# Mutating a minibinder against cysteine-rich DPF motif domain-containing protein 1

The target was cysteine-rich DPF motif domain-containing protein 1.

Target sequence: MASETEPRPLGTFECQLCALSAPYSYVGQKPPDTQAVVLLEESYIMKDPFSSDKARFLVLGSRCSVCSRLVCVGPDCSLFYSKRVCLPCVQENMSAFPQEIQQDVEKRKSTSKKHSNRP

Starting binder sequence: NLYEELKRILKRIIDEIEELAERLVRELREEFKRRGKSEEFFRIYALQIYNVVDGIKSERFQFLEEFRRLQ

Backbone model:
């Protein structure tokens, strides 16, 4: 059956931290063609190209609740704590987060820098 | 006390989930390589795994905060 839900992308999502780029077809908390799904935050969504199920979708990212930077949901770019916060904003406001979140952020930094230009 | 015990148990569970997620991401990368899919395509799917883990960690924290307030 042909479907009116084969939408062309609304645009291109690009993470402002890691440059991950992908077409998105929806922005919001209630992806179309889903049953009783409500996302925790307004998110940029693409269709799942591996699935013929129209209810399948992939979450790309959202805006940082502090600085409004568009960031993917990847662990090197952001974390979710009640709202999406990009890692630079977490680091600049570290004392506002529980100690466990602070430790998690430090672990992410250590892992990320293991391969980078740090000795 | 009960709050501290619950916190330790949930931390152990989260650690195990993170280890599982890393293994799944490695297996996903190999599967995408076998199927000839691009690295960027793999990254989008890996994000889904990490996003699930991130959500679980957030829910755990919200639950612990509520439990703490009830003491």
């Amino acid at each position: 059956m042909a479907s009116e839900t084969e939408p062309r992308p609304l645009g291109t999502f690009e993470c402002q931290l890691c440059a991950l780029s992908a077409p998105y077809s929806y922005v919001g908390q209630k992806p179309p063609d889903t049953q009783a799904v409500v996302l925790l935050e307004e998110s940029y969504i693409m269709k799942d190209p591996f699935s013929s199920d129209k209810a399948r979708f992939l979450v790309l990212g959202s805006r940082c609740s502090v600085c409004s930077r568009l960031v993917c949901v990847g662990p090197d770019c952001s974390l979710f704590y009640s709202k999406r916060v990009c890692l630079p904003c977490v680091q600049e406001n570290m004392s506002a987060f529980p100690q466990e979140i602070q430790q998690d952020v430090e672990k992410r930094k250590s892992t990320s820098k293991k391969h980078s230009n740090r000795p | 006390n009960l709050y501290e015990e619950l916190k330790r148990i949930l931390k152990r569970i989260i650690d195990e989930i993170e280890e599982l997620a890393e293994r799944l991401v490695r297996e996903l990368r190999e599967e995408f390589k076998r199927r000839g899919k691009s690295e960027e395509f793999f990254r989008i799917y890996a994000l889904q795994i990490y996003n699930v883990v991130d959500g679980i960690k957030s829910e755990r924290f919200q639950f612990l905060e509520e439990f703490r307030r009830l003491q």

Every structure and binding effect described here was predicted by computation, and none was measured.

## 1. S58N and F63L

S58N with F63L: predicted binding improved over the starting sequence. In the binder's second helix, N58 kept the serine's contact with target F80 and added a hydrogen bond to the backbone of target S82. Position 63 made no lasting contact with either side chain. The longer amide may have helped, but neither mutation was tested alone. This variant became the parent sequence.

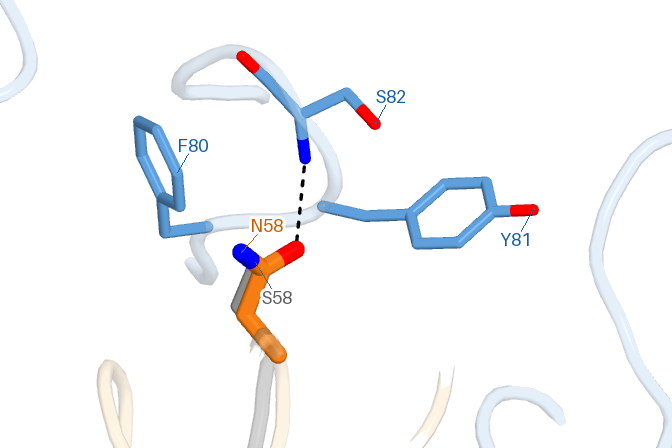
S58N beside target F80, Y81 and S82, with the old side chain gray, the new one orange and the target's residues blue. Only one of the repeated predictions is pictured each time, with dashes for its possible hydrogen bonds; the text counts only contacts that most of the models share.

## 2. E18A, F32Y and I44V

The predicted outcome of E18A, F32Y and I44V for engagement of the target was a large loss. In the binder's first helix, A18 gave up a salt bridge to target K107, while Y32 preserved the contact with target F50. In the second, V44 still met target L58 and L60 but no longer reached A22 or M46. A less well filled hydrophobic patch and the missing charge pair could both have contributed. The parent sequence was retained.

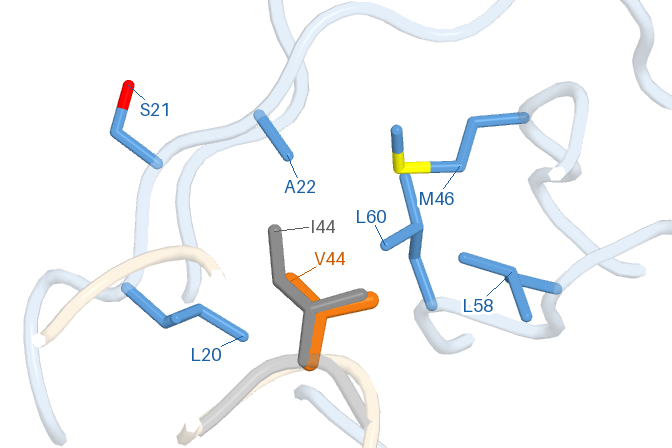
I44V among target L20, A22, M46, L58 and L60.

## 3. E22V and F42I

Given E22V and F42I, the binder was expected to bind the target worse. Neither position touched the target consistently, before or after. Binder K37, in the loop between the helices, lost its contact with target F50, but the contacts offered no clear explanation. Both mutations were discarded.

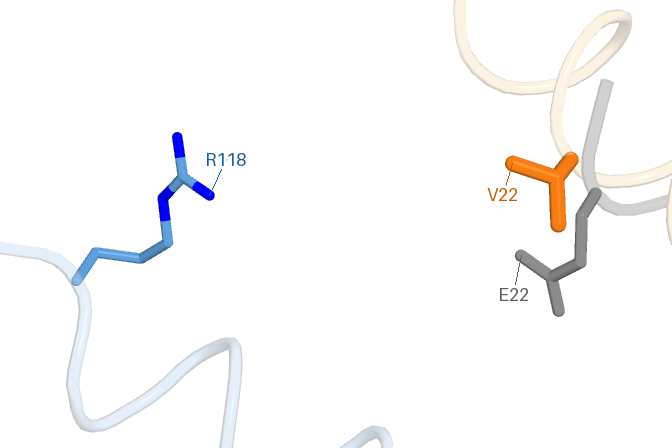
E22V shown with target R118.

## 4. F42E, Y45E and K57Y

F42E, Y45E and K57Y: predicted binding deteriorated sharply, and the variant could not be placed reliably on the target. In the parent sequence, binder F42 lay outside the interface, Y45 hydrogen-bonded to target D48 and rested against F50 and L58, and binder K57 paired with target D104. The mutations plausibly put one carboxylate beside another while removing an aromatic surface and a salt bridge. None was kept.

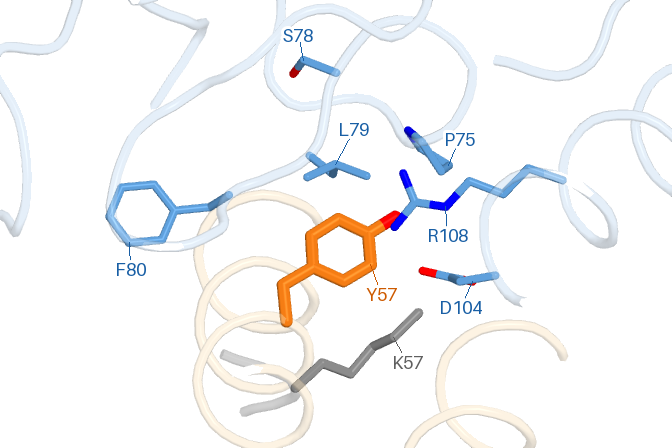
K57Y, with the variant laid onto the earlier design's pose, near target F80, D104 and R108.

## 5. R43M and F61W

For R43M with F61W, the computed outcome was a loss of engagement. Binder R43 had lain against target L20, which methionine only grazed. Binder W61 retained the phenylalanine's contacts with target Y81, P98 and E100 but lost I101, suggesting that the larger ring fitted less well. Either change could have been responsible, and the parent sequence stood.

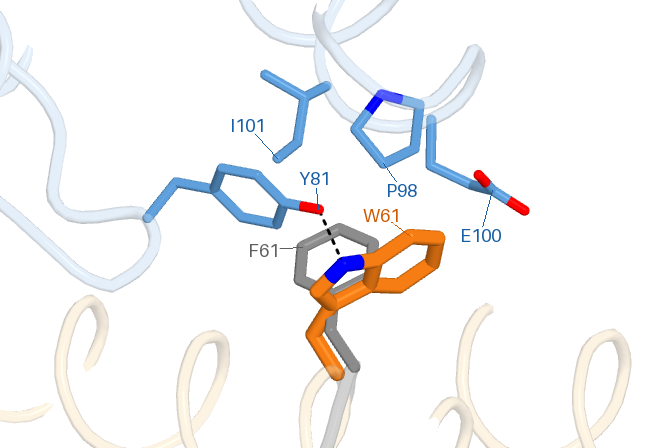
F61W with target Y81, P98, E100 and I101.

## 6. R43L, I44L and L47Q

With R43L, I44L and L47Q, the binder was predicted to bind far worse, and no dependable arrangement of the complex emerged. The original side chains had together covered a largely nonpolar target surface, including L20, M46, L58, L60, C72 and V73. Altered branching at binder position 44 and a polar amide at 47 may have spoiled that fit. The variant was set aside.

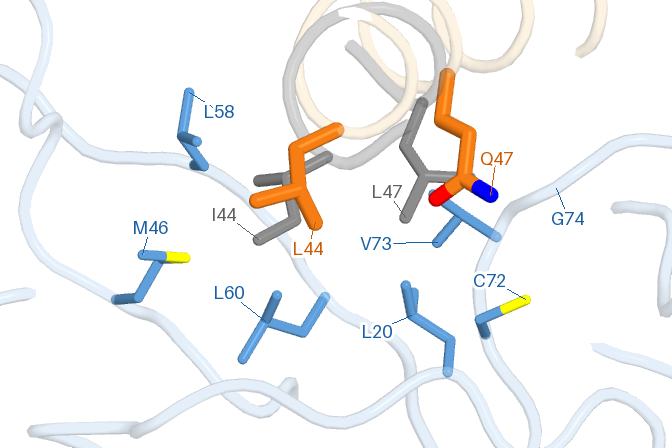
I44L and L47Q with target L20, M46, L58, L60, C72 and V73.

## 7. Q48Y and N51H

Q48Y with N51H: modelled binding fell steeply, leaving the binder's position uncertain. Binder Q48 had touched target L58 and hydrogen-bonded to the backbone of V59, while binder N51 had sat against target V73. Rings in place of these amides may have been too bulky, or unable to reproduce the backbone bond. The parent sequence kept both amides.

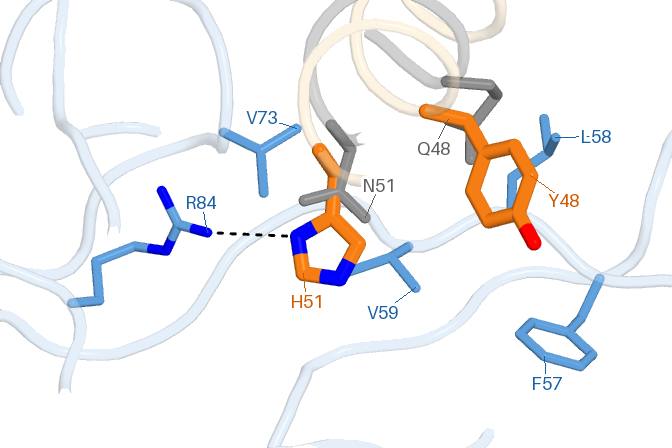
Q48Y and N51H near target L58, V59, V73 and R84.

## 8. E18D and N58S

The predicted outcome of E18D and N58S was essentially no change in engagement. Binder D18 preserved the salt bridge to target K107, still close to the like-charged D104. The restored binder S58 lost the bond to target S82 but made one to the backbone of F80. Either acid, and either small polar residue, thus appeared workable, at least in this pairing. The parent sequence was not replaced.

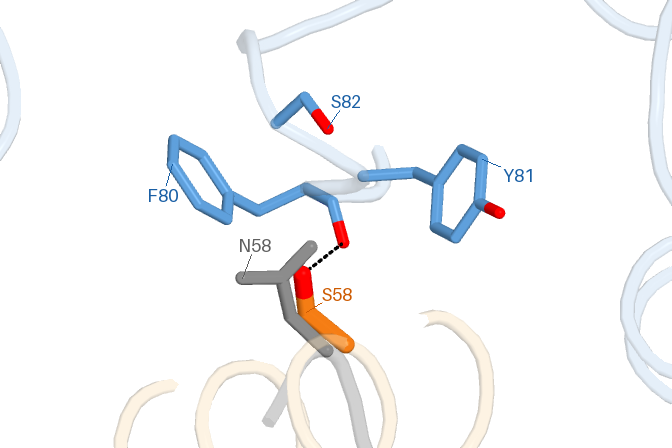
N58S beside target F80, Y81 and S82.

## 9. E18L and R43K

A binder carrying E18L and R43K was expected to bind less well. Binder K43 maintained the contact with target L20, but L18 lost the salt bridge to target K107, and a new bridge between binder R60 and target E100 evidently did not compensate. Together with the alanine and aspartate variants, this suggested that position 18 favored an acid, although R43K may have shared the cost. Neither mutation was adopted.

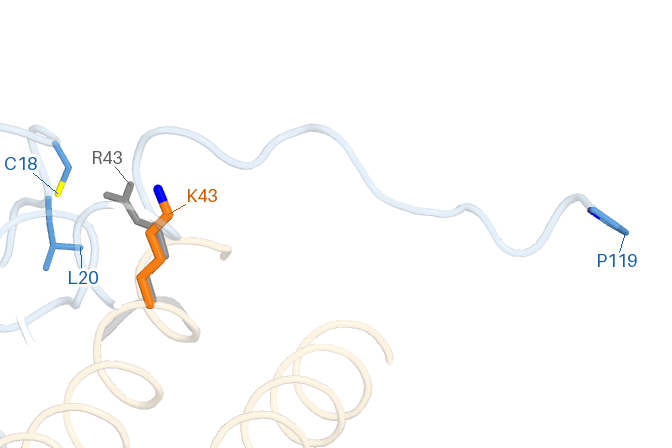
R43K near target C18, L20 and P119.

## 10. G55Y and Q62H

G55Y with Q62H: predicted binding improved over the parent sequence. Where the binder's glycine had made no sustained contact, Y55 reached target L40, E41 and F80 and hydrogen-bonded to E41. Binder H62 only brushed target S82. Elsewhere, binder N51 gained a hydrogen bond to target R84, and binder F32 lost touch with target F50. Tyrosine's ring and hydroxyl seemed well suited to this mixed nonpolar and acidic site, though the mutation was not isolated. This variant became the parent sequence.

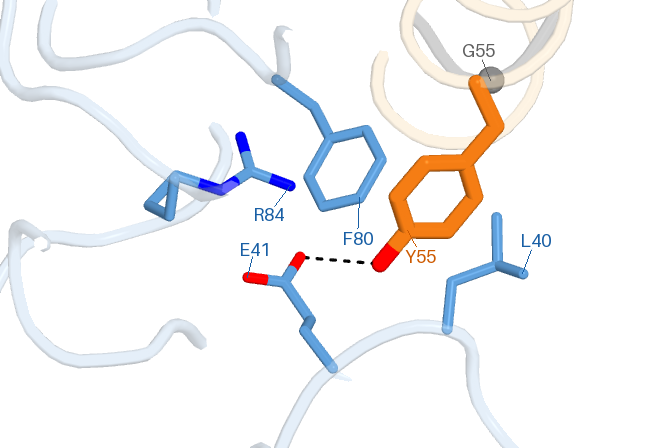
G55Y with target L40, E41, F80 and R84.

## 11. Y45F and N58R

The modelled outcome of Y45F and N58R was a large loss of engagement. Binder F45 still lay against target D48, F50 and L58, and added P49, but lacked the hydroxyl that had bonded to D48. Binder R58 kept target F80 while losing Y81 and the backbone bond to S82. Nearby binder residues D54 and Y55 also shed contacts, so the long arginine may have disturbed its neighbors. Both mutations were dropped.

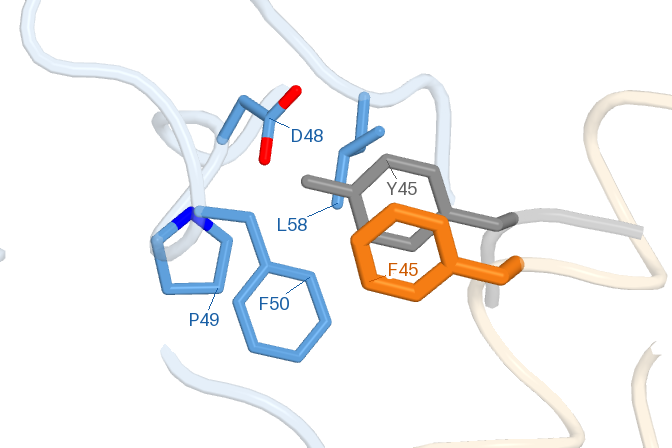
Y45F against target D48, P49, F50 and L58.

## 12. K11R, F41M and D54A

Given K11R, F41M and D54A, the binder was predicted to bind better. Unlike the lysine, binder R11 engaged the target, through a salt bridge to D104 and a hydrogen bond to the E100 backbone. Binder M41 preserved contacts with target P49 and F50. Binder A54 only skimmed target F80, surrendering the aspartate's backbone bond there, its contact with L79 and its salt bridge to R84.

Binder D15 and E22 also gained bridges to target K107 and R108, respectively. Better charge pairing along the first helix may have helped, as may removing a carboxylate from beside nonpolar residues. All three mutations entered the parent sequence.

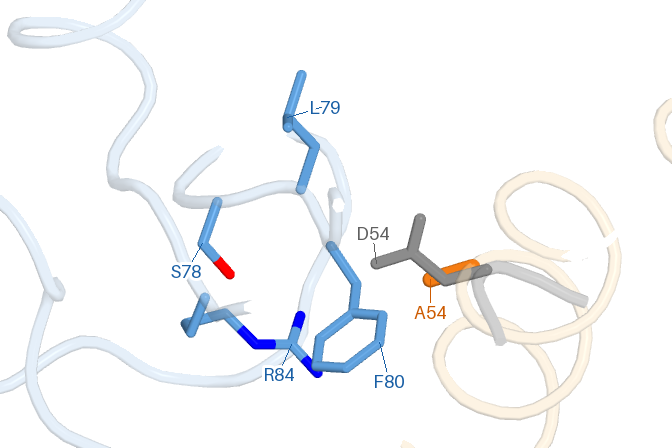
D54A near target L79, F80 and R84.

## 13. L10I and K37I

L10I with K37I: predicted binding held about steady. Binder position 10 remained out of contact, and I37 met target F50 as the lysine had, suggesting that a hydrocarbon surface sufficed there. Binder R11 and E22 lost their salt bridges without evident penalty, which cautioned against giving those pairs much weight. The parent sequence stayed in place.

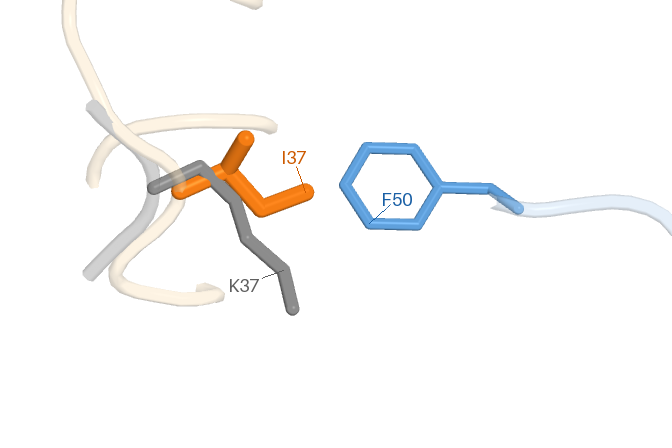
K37I beside target F50.

## 14. Y45F and Y55G

The computed outcome of Y45F and Y55G for engagement was a loss. Binder F45 again kept its ring contacts but could not hydrogen-bond to target D48, and glycine at 55 gave up target L40, E41 and F80. The result was consistent with useful roles for both tyrosines, without separating them. Both remained in the parent sequence.

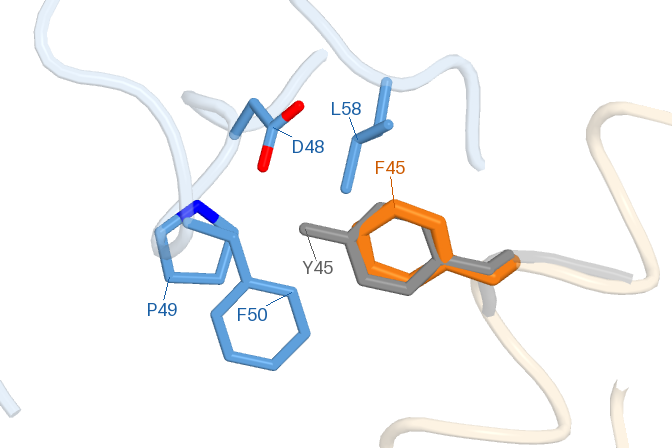
Y45F with target D48, P49, F50 and L58.

## 15. R29H and L47F

With R29H and L47F, the binder was expected to bind worse. Binder H29 lost only a glancing contact with target P119. Binder F47 kept target L20 and C72 but exchanged V73 for G74 and P75, as though the ring could not sit where leucine had. Charge pairs along the binder's first helix also shifted, leaving the cause uncertain. The variant was not carried forward.

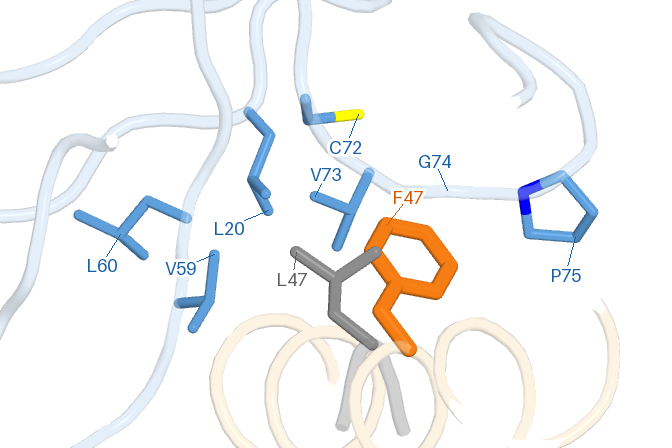
L47F among target L20, C72, V73, G74 and P75.

## 16. Y50L and F61I

Y50L with F61I: predicted binding deteriorated. Binder L50 still touched target P75, and binder I61 retained target Y81, P98 and I101 but lost E100. Flat aromatic rings may have covered these proline-containing surfaces better than branched side chains did. The parent sequence was unchanged.

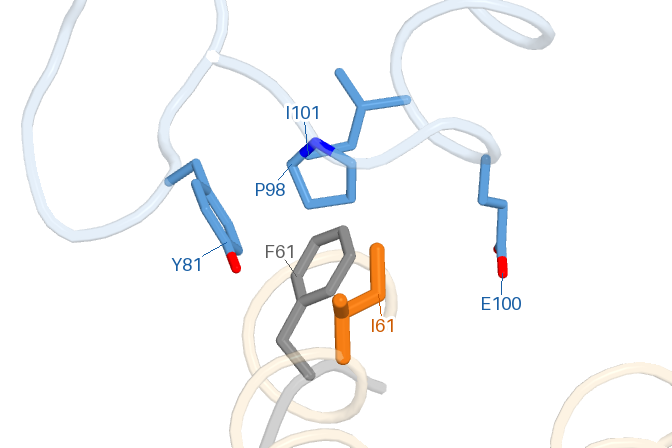
F61I with target Y81, P98, E100 and I101.

## The resulting design

The best design was variant 12, which carried K11R, F41M, D54A, G55Y, S58N, Q62H and F63L. It was predicted to bind far better than the starting sequence, with a confidently modelled interface.

Final binder sequence: NLYEELKRILRRIIDEIEELAERLVRELREEFKRRGKSEEMFRIYALQIYNVVAYIKNERFHLLEEFRRLQ

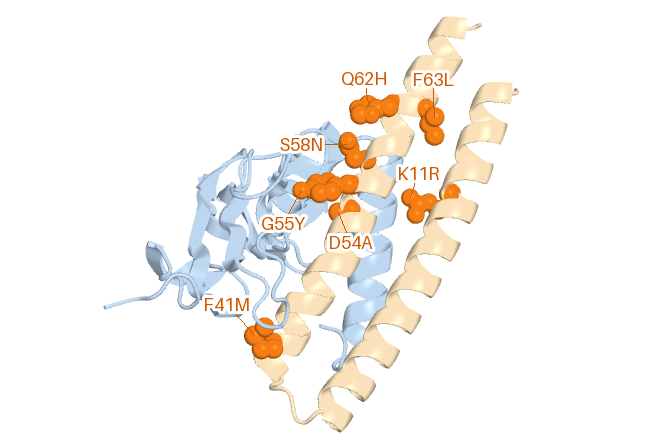
The final complex, with the target pale blue, the binder pale orange and the side chains that differ from the start as orange spheres.

## What the predictions favored

Because mutations were always combined, these preferences remained inferences. The binder's second helix carried most of the interface. The predictions favored isoleucine at binder position 44 and leucine at 47 against the target's nonpolar patch of L20, M46, L58, L60 and V73, with binder R43 alongside. They favored amides at binder 48 and 51 for bonds to the target's V59 backbone and R84, and tyrosines at binder 45 and 55, where rings met nonpolar surface and hydroxyls reached target D48 and E41.

Further along the binder, position 58 suited a small polar residue, 61 suited phenylalanine, and 54 accepted alanine. The first helix offered complementary charge, most consistently through an acid at 18 facing target K107.

Changes to avoid, judging from the variants with weaker predicted binding, included resizing or reshaping the binder's hydrophobic residues at 44, 47 and 61, placing rings at 48 and 51, replacing either hydrogen-bonding tyrosine, putting arginine at 58 and removing the charge at 18.